The binder covers a mixed surface of a DUF4426 domain-containing protein from Gammaproteobacteria: strands bearing aromatic and charged side chains, a largely hydrophobic helical patch, and the loops around them.

Target sequence: MSKFFLVNLIASIMLFSLPSQAEQKAQLGNYEVHYVAFNSTFIPAEVAKIYGLQRSRYNGLINITVLDSKSANKTPVAVNISGTARNLIGNQKNLEFKEIREGESIYYIAELRHSNEETFRFKLTIDDGKSQQLLEFQQKFYVD

Starting nanobody (VHH) sequence: EVQLVESGGGLVQAGGSLRLSCVASGIEGPPFFMAWYRQPPGNERDWVATIFNGTTYYADSVKGRFTVSRDNAKNTLYLQMNSLEPEDTATYYCWDFFRQIWGQGTLVTVSS

Co-folded model of the target and the binder:
């Protein structure tokens, strides 16, 4: 009941406390869309400076990657992304996505100011110039 | 499923060198965007080094001693650590920025 119970309890608490910010994916038309939201403090200061991102306990990041699911290698796709984040009491914010390229990868990152334990519902339009796809998801943000 | 696995840690004398590896496996989708962090005993996890868009970035405490590199074909991030000091003693983690996942860590102990 001693240290073995304590170790198991700690492990259980840590697993229960793991952030819900793990990357997710959705199949939208011919695209595999990867999305994740996280606190901007996870980005090193030098990287944030290069890409004009604000590091703050009150600033969240939303990352979108779009892949052609019909291609053999799931080739990255350049798109226009627009959309909104609406909190649970109805306040809406427009999102502005920046395109960031890293080698062959194409990332779309938007910033979102938030309060502690604020939950947003995202509605994003992904437009490749030929068709549009809607991505919806929900994310809760924390301030340390 | 999705895993980052660090290796190459161990016990080394001050002034010595080690090379750490972080292999990504079980991941579908875009290539990794990874960095090295370390957690000294009893302390918070600190940023060490990043390679991004062909450019390397280092914490001041490791500049000139550590070199980060990447092999995209092998999905492997490397950390070459030279001129090791006792204050470099830590568990070293690799981190995927956009997937928000950590490796299990590899322990580096630098003895005097």
């Amino acid at each position: 009941m001693s240290k073995f119970f304590l170790v198991n309890l700690i492990a259980s608490i840590m697993l229960f406390s793991l952030p819900s910010q793990a990357e997710q994916k959705a199949q939208l038309g011919n695209y595999e869309v990867h999305y994740v939201a996280f606190n901007s403090t996870f980005i090193p200061a030098e990287v944030a400076k290069i890409y004009g991102l604000q590091r703050s306990r009150y600033n969240g990041l939303i990352n979108i990657t779009v892949l052609d699911s019909k291609s053999a290698n799931k080739t990255p796709v350049a798109v226009n992304i627009s959309g909104t984040a609406r909190n649970l009491i109805g306040n809406q914010k427009n999102l502005e996505f920046k395109e960031i390229r890293e080698g062959e990868s194409i990332y779309y990152i938007a910033e979102l100011r938030h309060s502690n334990e604020e939950t947003f519902r995202f509605k994003l339009t992904i437009d490749d110039g030929k068709s549009q796809q809607l991505l919806e998801f929900q994310q809760k943000f924390y301030v340390d | 499923e999705v895993q980052l696995v660090e290796s190459g840690g161990g016990l080394v004398q001050a002034g010595g060198s080690l090379r750490l590896s972080c292999v990504a496996s079980g991941i579908e989708g875009p290539p990794f965007f990874m960095a090295w962090y370390r957690q000294p005993p009893g302390n918070e996890r600190d940023w060490v080094a990043t390679i991004f868009n062909g450019t390397t970035y280092y914490a001041d405490s490791v500049k000139g001693r550590f070199t980060v590199s990447r092999d995209n074909a092998k999905n492997t991030l490397y950390l070459q650590m030279n001129s090791l000091e006792p204050e470099d003693t830590a568990t070293y983690y690799c981190w995927d920025f956009f997937r928000q996942i950590w490796g299990q860590g590899t322990l580096v102990t630098v003895s005097s």

Every structure and binding effect described here is computed, not measured. Numbering is sequential along each chain and follows no antibody scheme. Each step changes binder residues in the best design so far and is compared with that design.

## Step 1: F98N/R99Y

In CDR3, F98 rests against target F38, N63, Y107 and I109, while binder R99 forms a salt bridge with target E23. The pair of changes is predicted to be deleterious and is dropped. No reliable pose emerges, but removing a packed ring and a paired charge plausibly explains the loss.

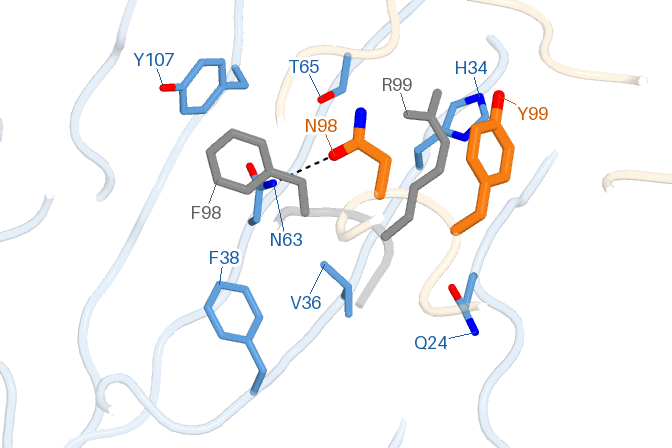
F98N/R99Y near target F38, N63 and Y107, with old side chains gray, new ones orange and target residues blue. The close-ups each come from a single predicted structure, whose polar contacts are dashed; the text counts only contacts that most of the models share.

## Step 2: G29Y/G54R/Q100M

Binder G29 grazes target E32, H34 and L67, G54 grazes target E102, and Q100 lies against target F38 and F42. The combination is predicted to be neutral and is not kept. Its placement is too uncertain for contacts to explain why.

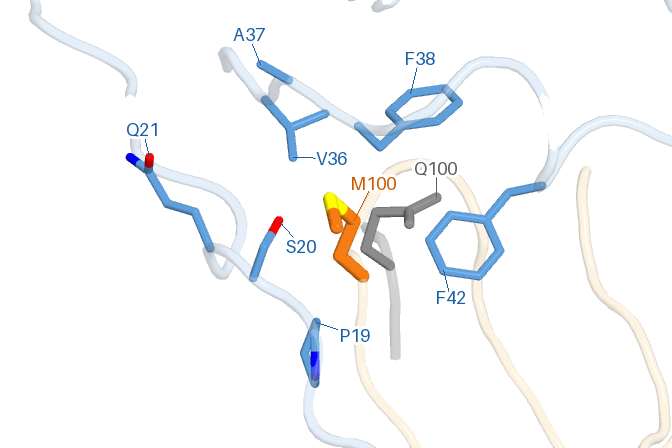
Q100M near target V36, F38 and F42.

## Step 3: G29Y/W95F/F97I

Binder G29 has only its glancing contacts, W95 hardly reaches target F42, and F97 lies on target F42, I43 and P44. The modelled interface improves greatly, and all three changes are carried forward.

In a shifted pose, Y29 hydrogen-bonds to target E23 and spreads over target H34, T65, L67 and Y107. F95 settles on target F42, and I97 meets target F38. Filling the space beside the glycine while slimming CDR3 may allow a closer fit, though the credit cannot be divided.

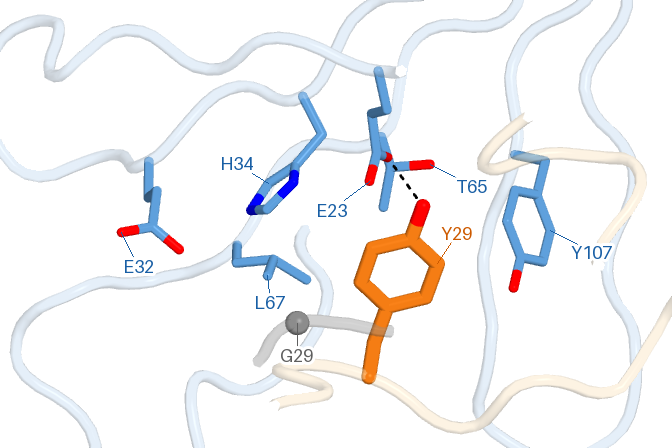
G29Y with target E23, H34, T65, L67 and Y107.

## Step 4: F98Y

Binder F98 sits among target F38, N63, Y107 and I109. Adding a hydroxyl brings a large predicted loss, so phenylalanine stays. Y98 no longer contacts target F38, R99 loses its backbone hydrogen bond to target E23, and Q100 leaves target F42. This largely nonpolar site probably cannot house the hydroxyl without disturbing the loop.

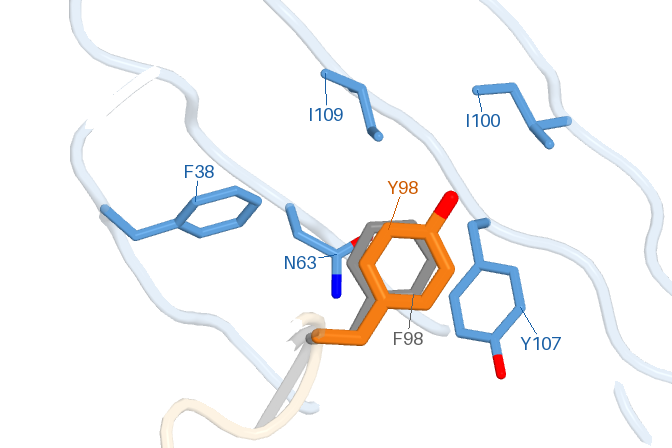
F98Y among target F38, N63, Y107 and I109.

## Step 5: T50A/I97Y

Binder T50 contacts target P44, and I97 contacts target F38. The calculation strongly disfavors the pair, which is discarded. A50 scarcely reaches target P44, while Y97 lies on target F42, I43 and P44, as the original phenylalanine did. Lost packing against the proline, renewed bulk at position 97, or both could be responsible.

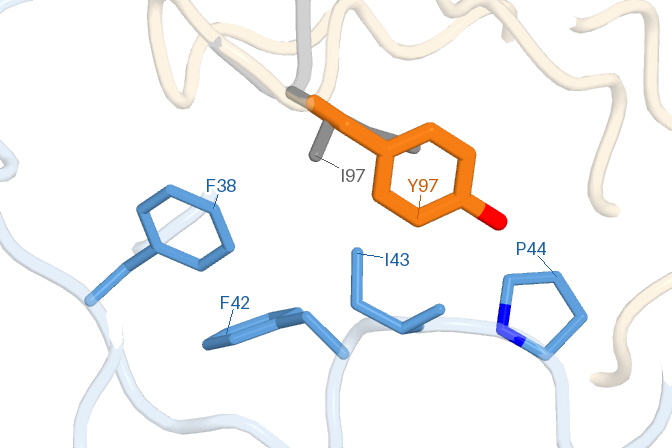
I97Y with target F38, F42, I43 and P44.

## Step 6: F95G/R99H

Binder F95 leans on target F42, and R99 holds target E23 through a salt bridge and a backbone hydrogen bond. These changes are predicted to diminish binding sharply and are rejected. G95 makes no stable contact, and H99 touches target E23 and Y107 without either polar link. The pose shifts and binder Y29 loses much of its packing, suggesting that the replaced residues help seat the nanobody.

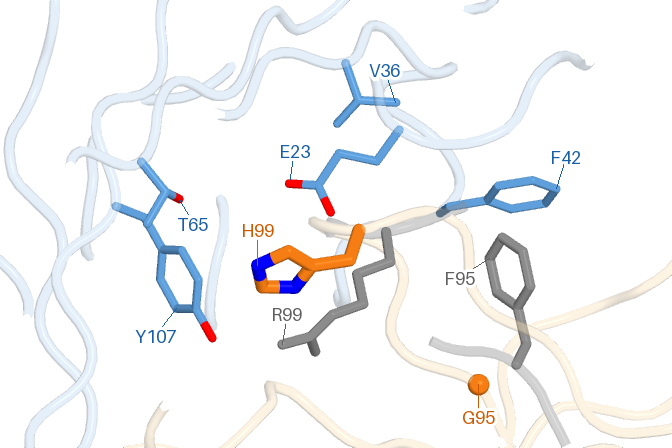
F95G/R99H with target E23, F42 and Y107.

## Step 7: F52I/T55R

In CDR2, F52 touches target V47, Y51 and E102, whereas T55 has no lasting partner. The result is a predicted gain, and both changes are kept. I52 retains target V47 and E102, and R55 forms a salt bridge with that glutamate. The new charge pair may outweigh the packing lost here and in CDR1, although neither change is tested alone.

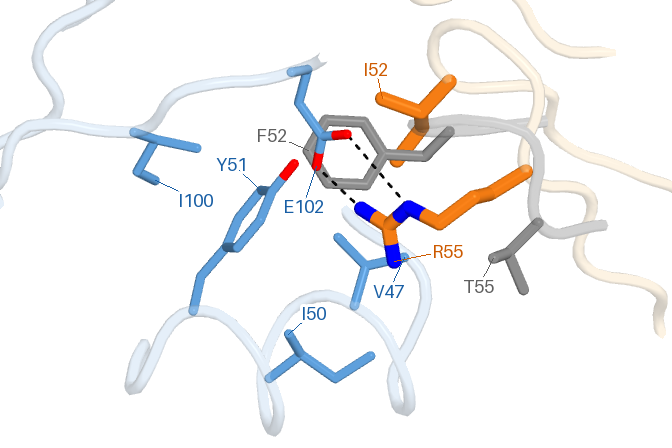
F52I/T55R with target V47, Y51 and E102.

## Step 8: I97L

Binder I97 rests on target F38. Leucine is predicted to boost binding and is adopted. L97 reaches both target F38 and F42, while binder F33 and Y37 gain packing and Y29 loses its hold on target E23. Moving the side-chain branch away from the backbone apparently suits the two target rings.

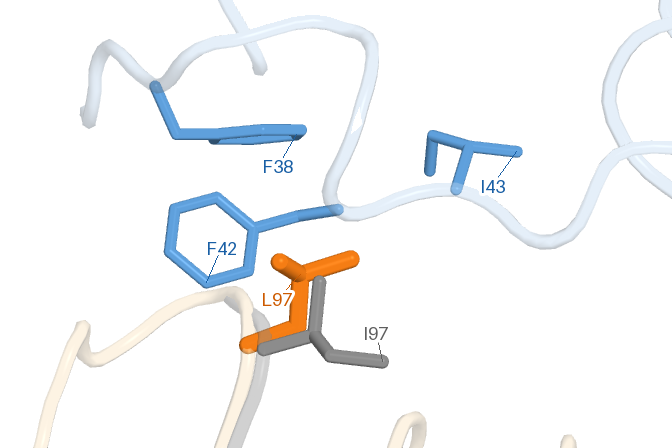
I97L beside target F38, F42 and I43.

## Step 9: F32T

In CDR1, F32 covers target E102, S105 and Y107. The calculation is indifferent to threonine, so phenylalanine remains. T32 hydrogen-bonds to target S105 and Y107. Elsewhere, binder Y29 regains its hydrogen bond to target E23 as binder R99 loses its salt bridge. The gains seem to offset the losses.

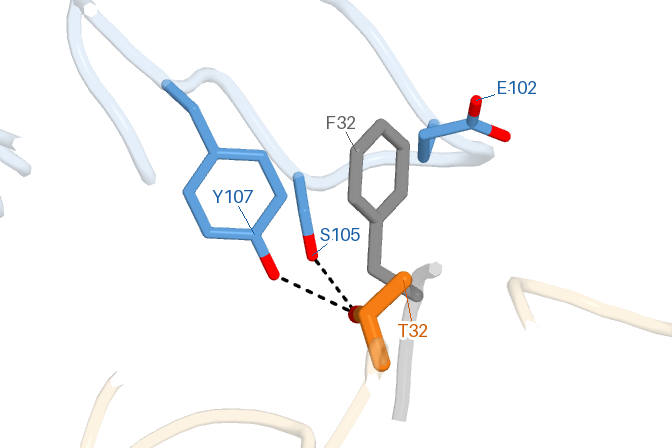
F32T with target E102, S105 and Y107.

## Step 10: E28T/R55K

Binder E28 pairs with target K25 and K74 but lies near the like-charged target E32, and R55 pairs with target E102. Predicted binding is essentially unchanged, and neither change is kept. T28 hydrogen-bonds to target E23, and K55 preserves the salt bridge. Threonine probably trades mixed electrostatics for comparable polar contacts.

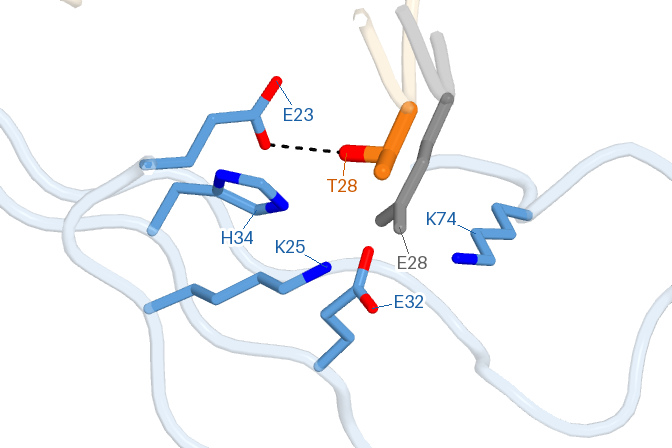
E28T with target E23, K25, E32 and K74.

## Step 11: Y29F/Q100L

Binder Y29 now lies on target H34 and L67, and Q100 on target V36 and F38. The modelled interface deteriorates markedly, and the pair is dropped. Both replacements keep those partners, and L100 adds target Q21, so the contacts do not explain the result. The two deleted polar groups may matter in ways this pose does not reveal.

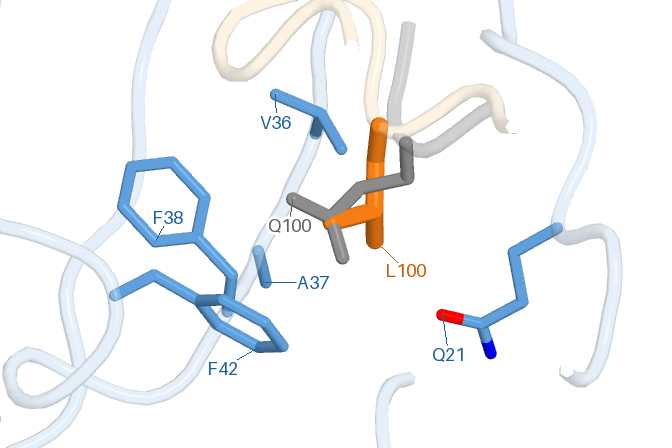
Q100L near target Q21, V36 and F38.

## Step 12: E28T/Y57F

Binder E28 bridges to target K25 and K74, while Y57 lies against target E46 and V47. The changes are predicted to be neutral and are set aside. This time T28 leans on target K74, and F57 extends its contacts to target I50. Added helix packing may balance the lost salt bridges, or both effects may be small.

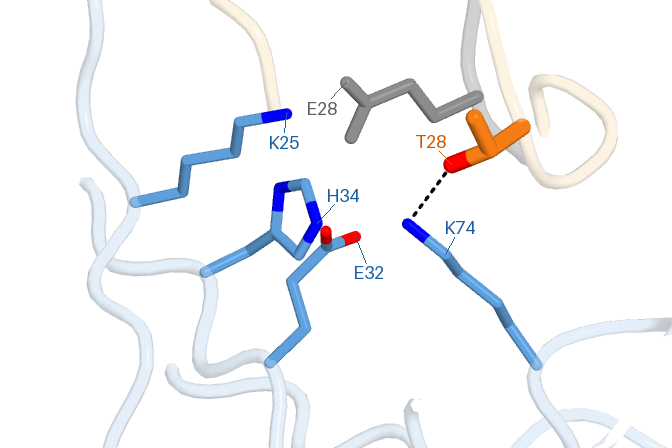
E28T with target K25, E32 and K74.

## Step 13: T50V/Y57F

Binder T50 abuts target P44, and Y57 touches target E46 and V47. A large predicted loss rules this pair out. V50 still meets the proline and F57 again adds target I50, but binder F33 loses target I43 and P44. Because Y57F was tolerated in step 12, suspicion falls on removing the threonine hydroxyl, although that group makes no evident bond to the target.

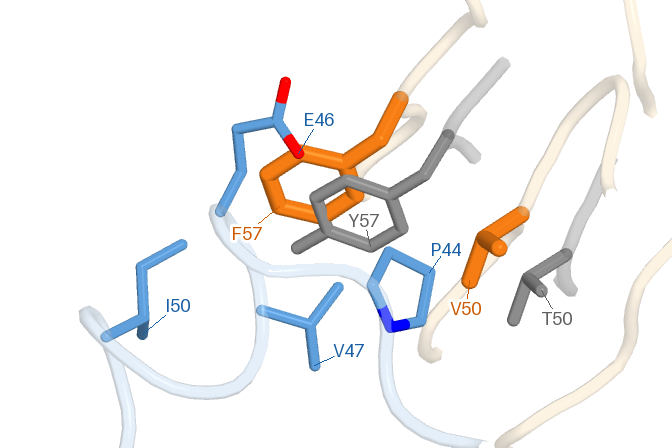
T50V/Y57F with target P44, E46, V47 and I50.

## Step 14: F32W/Y57F

Binder F32 contacts target E102, S105 and Y107, and Y57 contacts target E46 and V47. This pair is favored by the calculation and carried forward. W32 spans target T65, P76, S105 and Y107, and F57 picks up target I50. The broader indole is the likelier contributor, given the earlier results with Y57F, but its effect is not isolated.

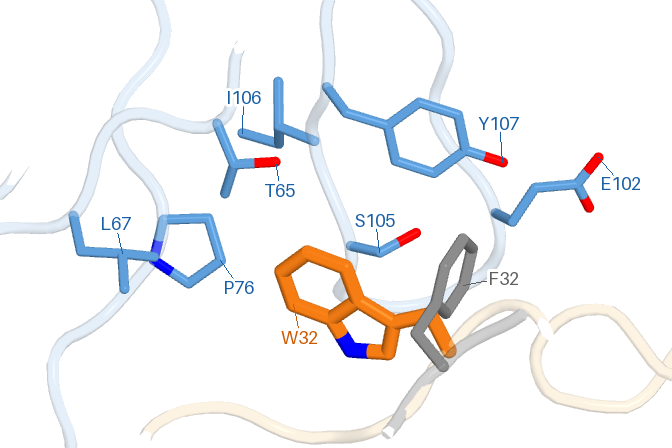
F32W with target T65, P76, S105 and Y107.

## Step 15: W32I/I52F

Binder W32 covers target T65, P76, S105 and Y107, while I52 touches target V47 and E102. The changes are predicted to be strongly deleterious and are discarded. I32 gives up target T65 and P76, and F52 trades target V47 for target Y51 and Y107. Reduced coverage at position 32 and restored bulk at 52 may both contribute.

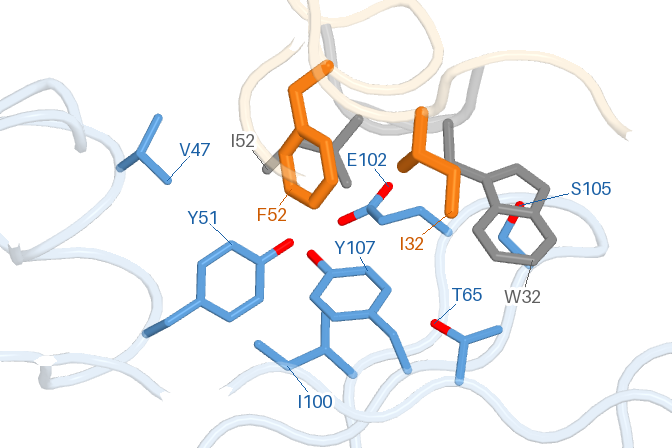
W32I/I52F with target V47, Y51, E102, S105 and Y107.

## The resulting design

The best design overall comes from step 14 and carries G29Y/F32W/F52I/T55R/Y57F/W95F/F97L. Its interface is confidently modelled and represents a large predicted gain over the start.

Final sequence: EVQLVESGGGLVQAGGSLRLSCVASGIEYPPWFMAWYRQPPGNERDWVATIINGRTFYADSVKGRFTVSRDNAKNTLYLQMNSLEPEDTATYYCFDLFRQIWGQGTLVTVSS

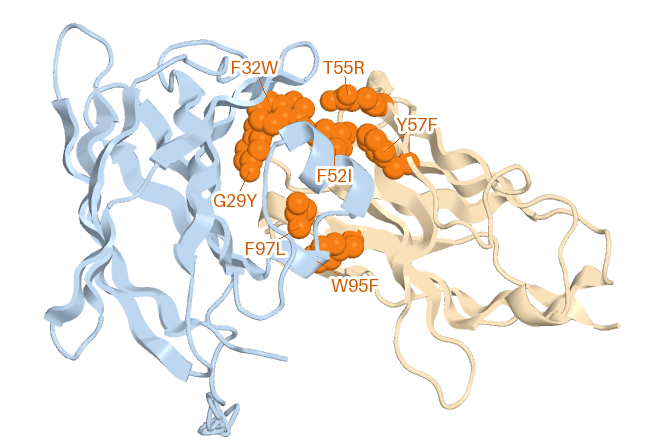
The final complex, with the target pale blue, the binder pale orange and side chains that differ from the start as orange spheres.

## What the predictions favor

In CDR3, the predictions favor closely fitted hydrophobic side chains: F95 on target F42, L97 across target F38 and F42, and F98 against target N63 and Y107. In CDR1, they favor broad aromatics, with Y29 on target E23, H34 and L67, and W32 reaching target T65 and P76. In CDR2, T50, I52 and F57 cover target P44 and the adjoining helix, while a positive residue at binder position 55 pairs with target E102. Binder position 28 accepts glutamate or threonine.

The clearest change to avoid is F98Y. Evidence from paired changes also argues against shrinking F95 to glycine, placing tyrosine at 97, replacing T50 or R99, combining W32I with I52F, and stripping the polar groups from Y29 and Q100 together.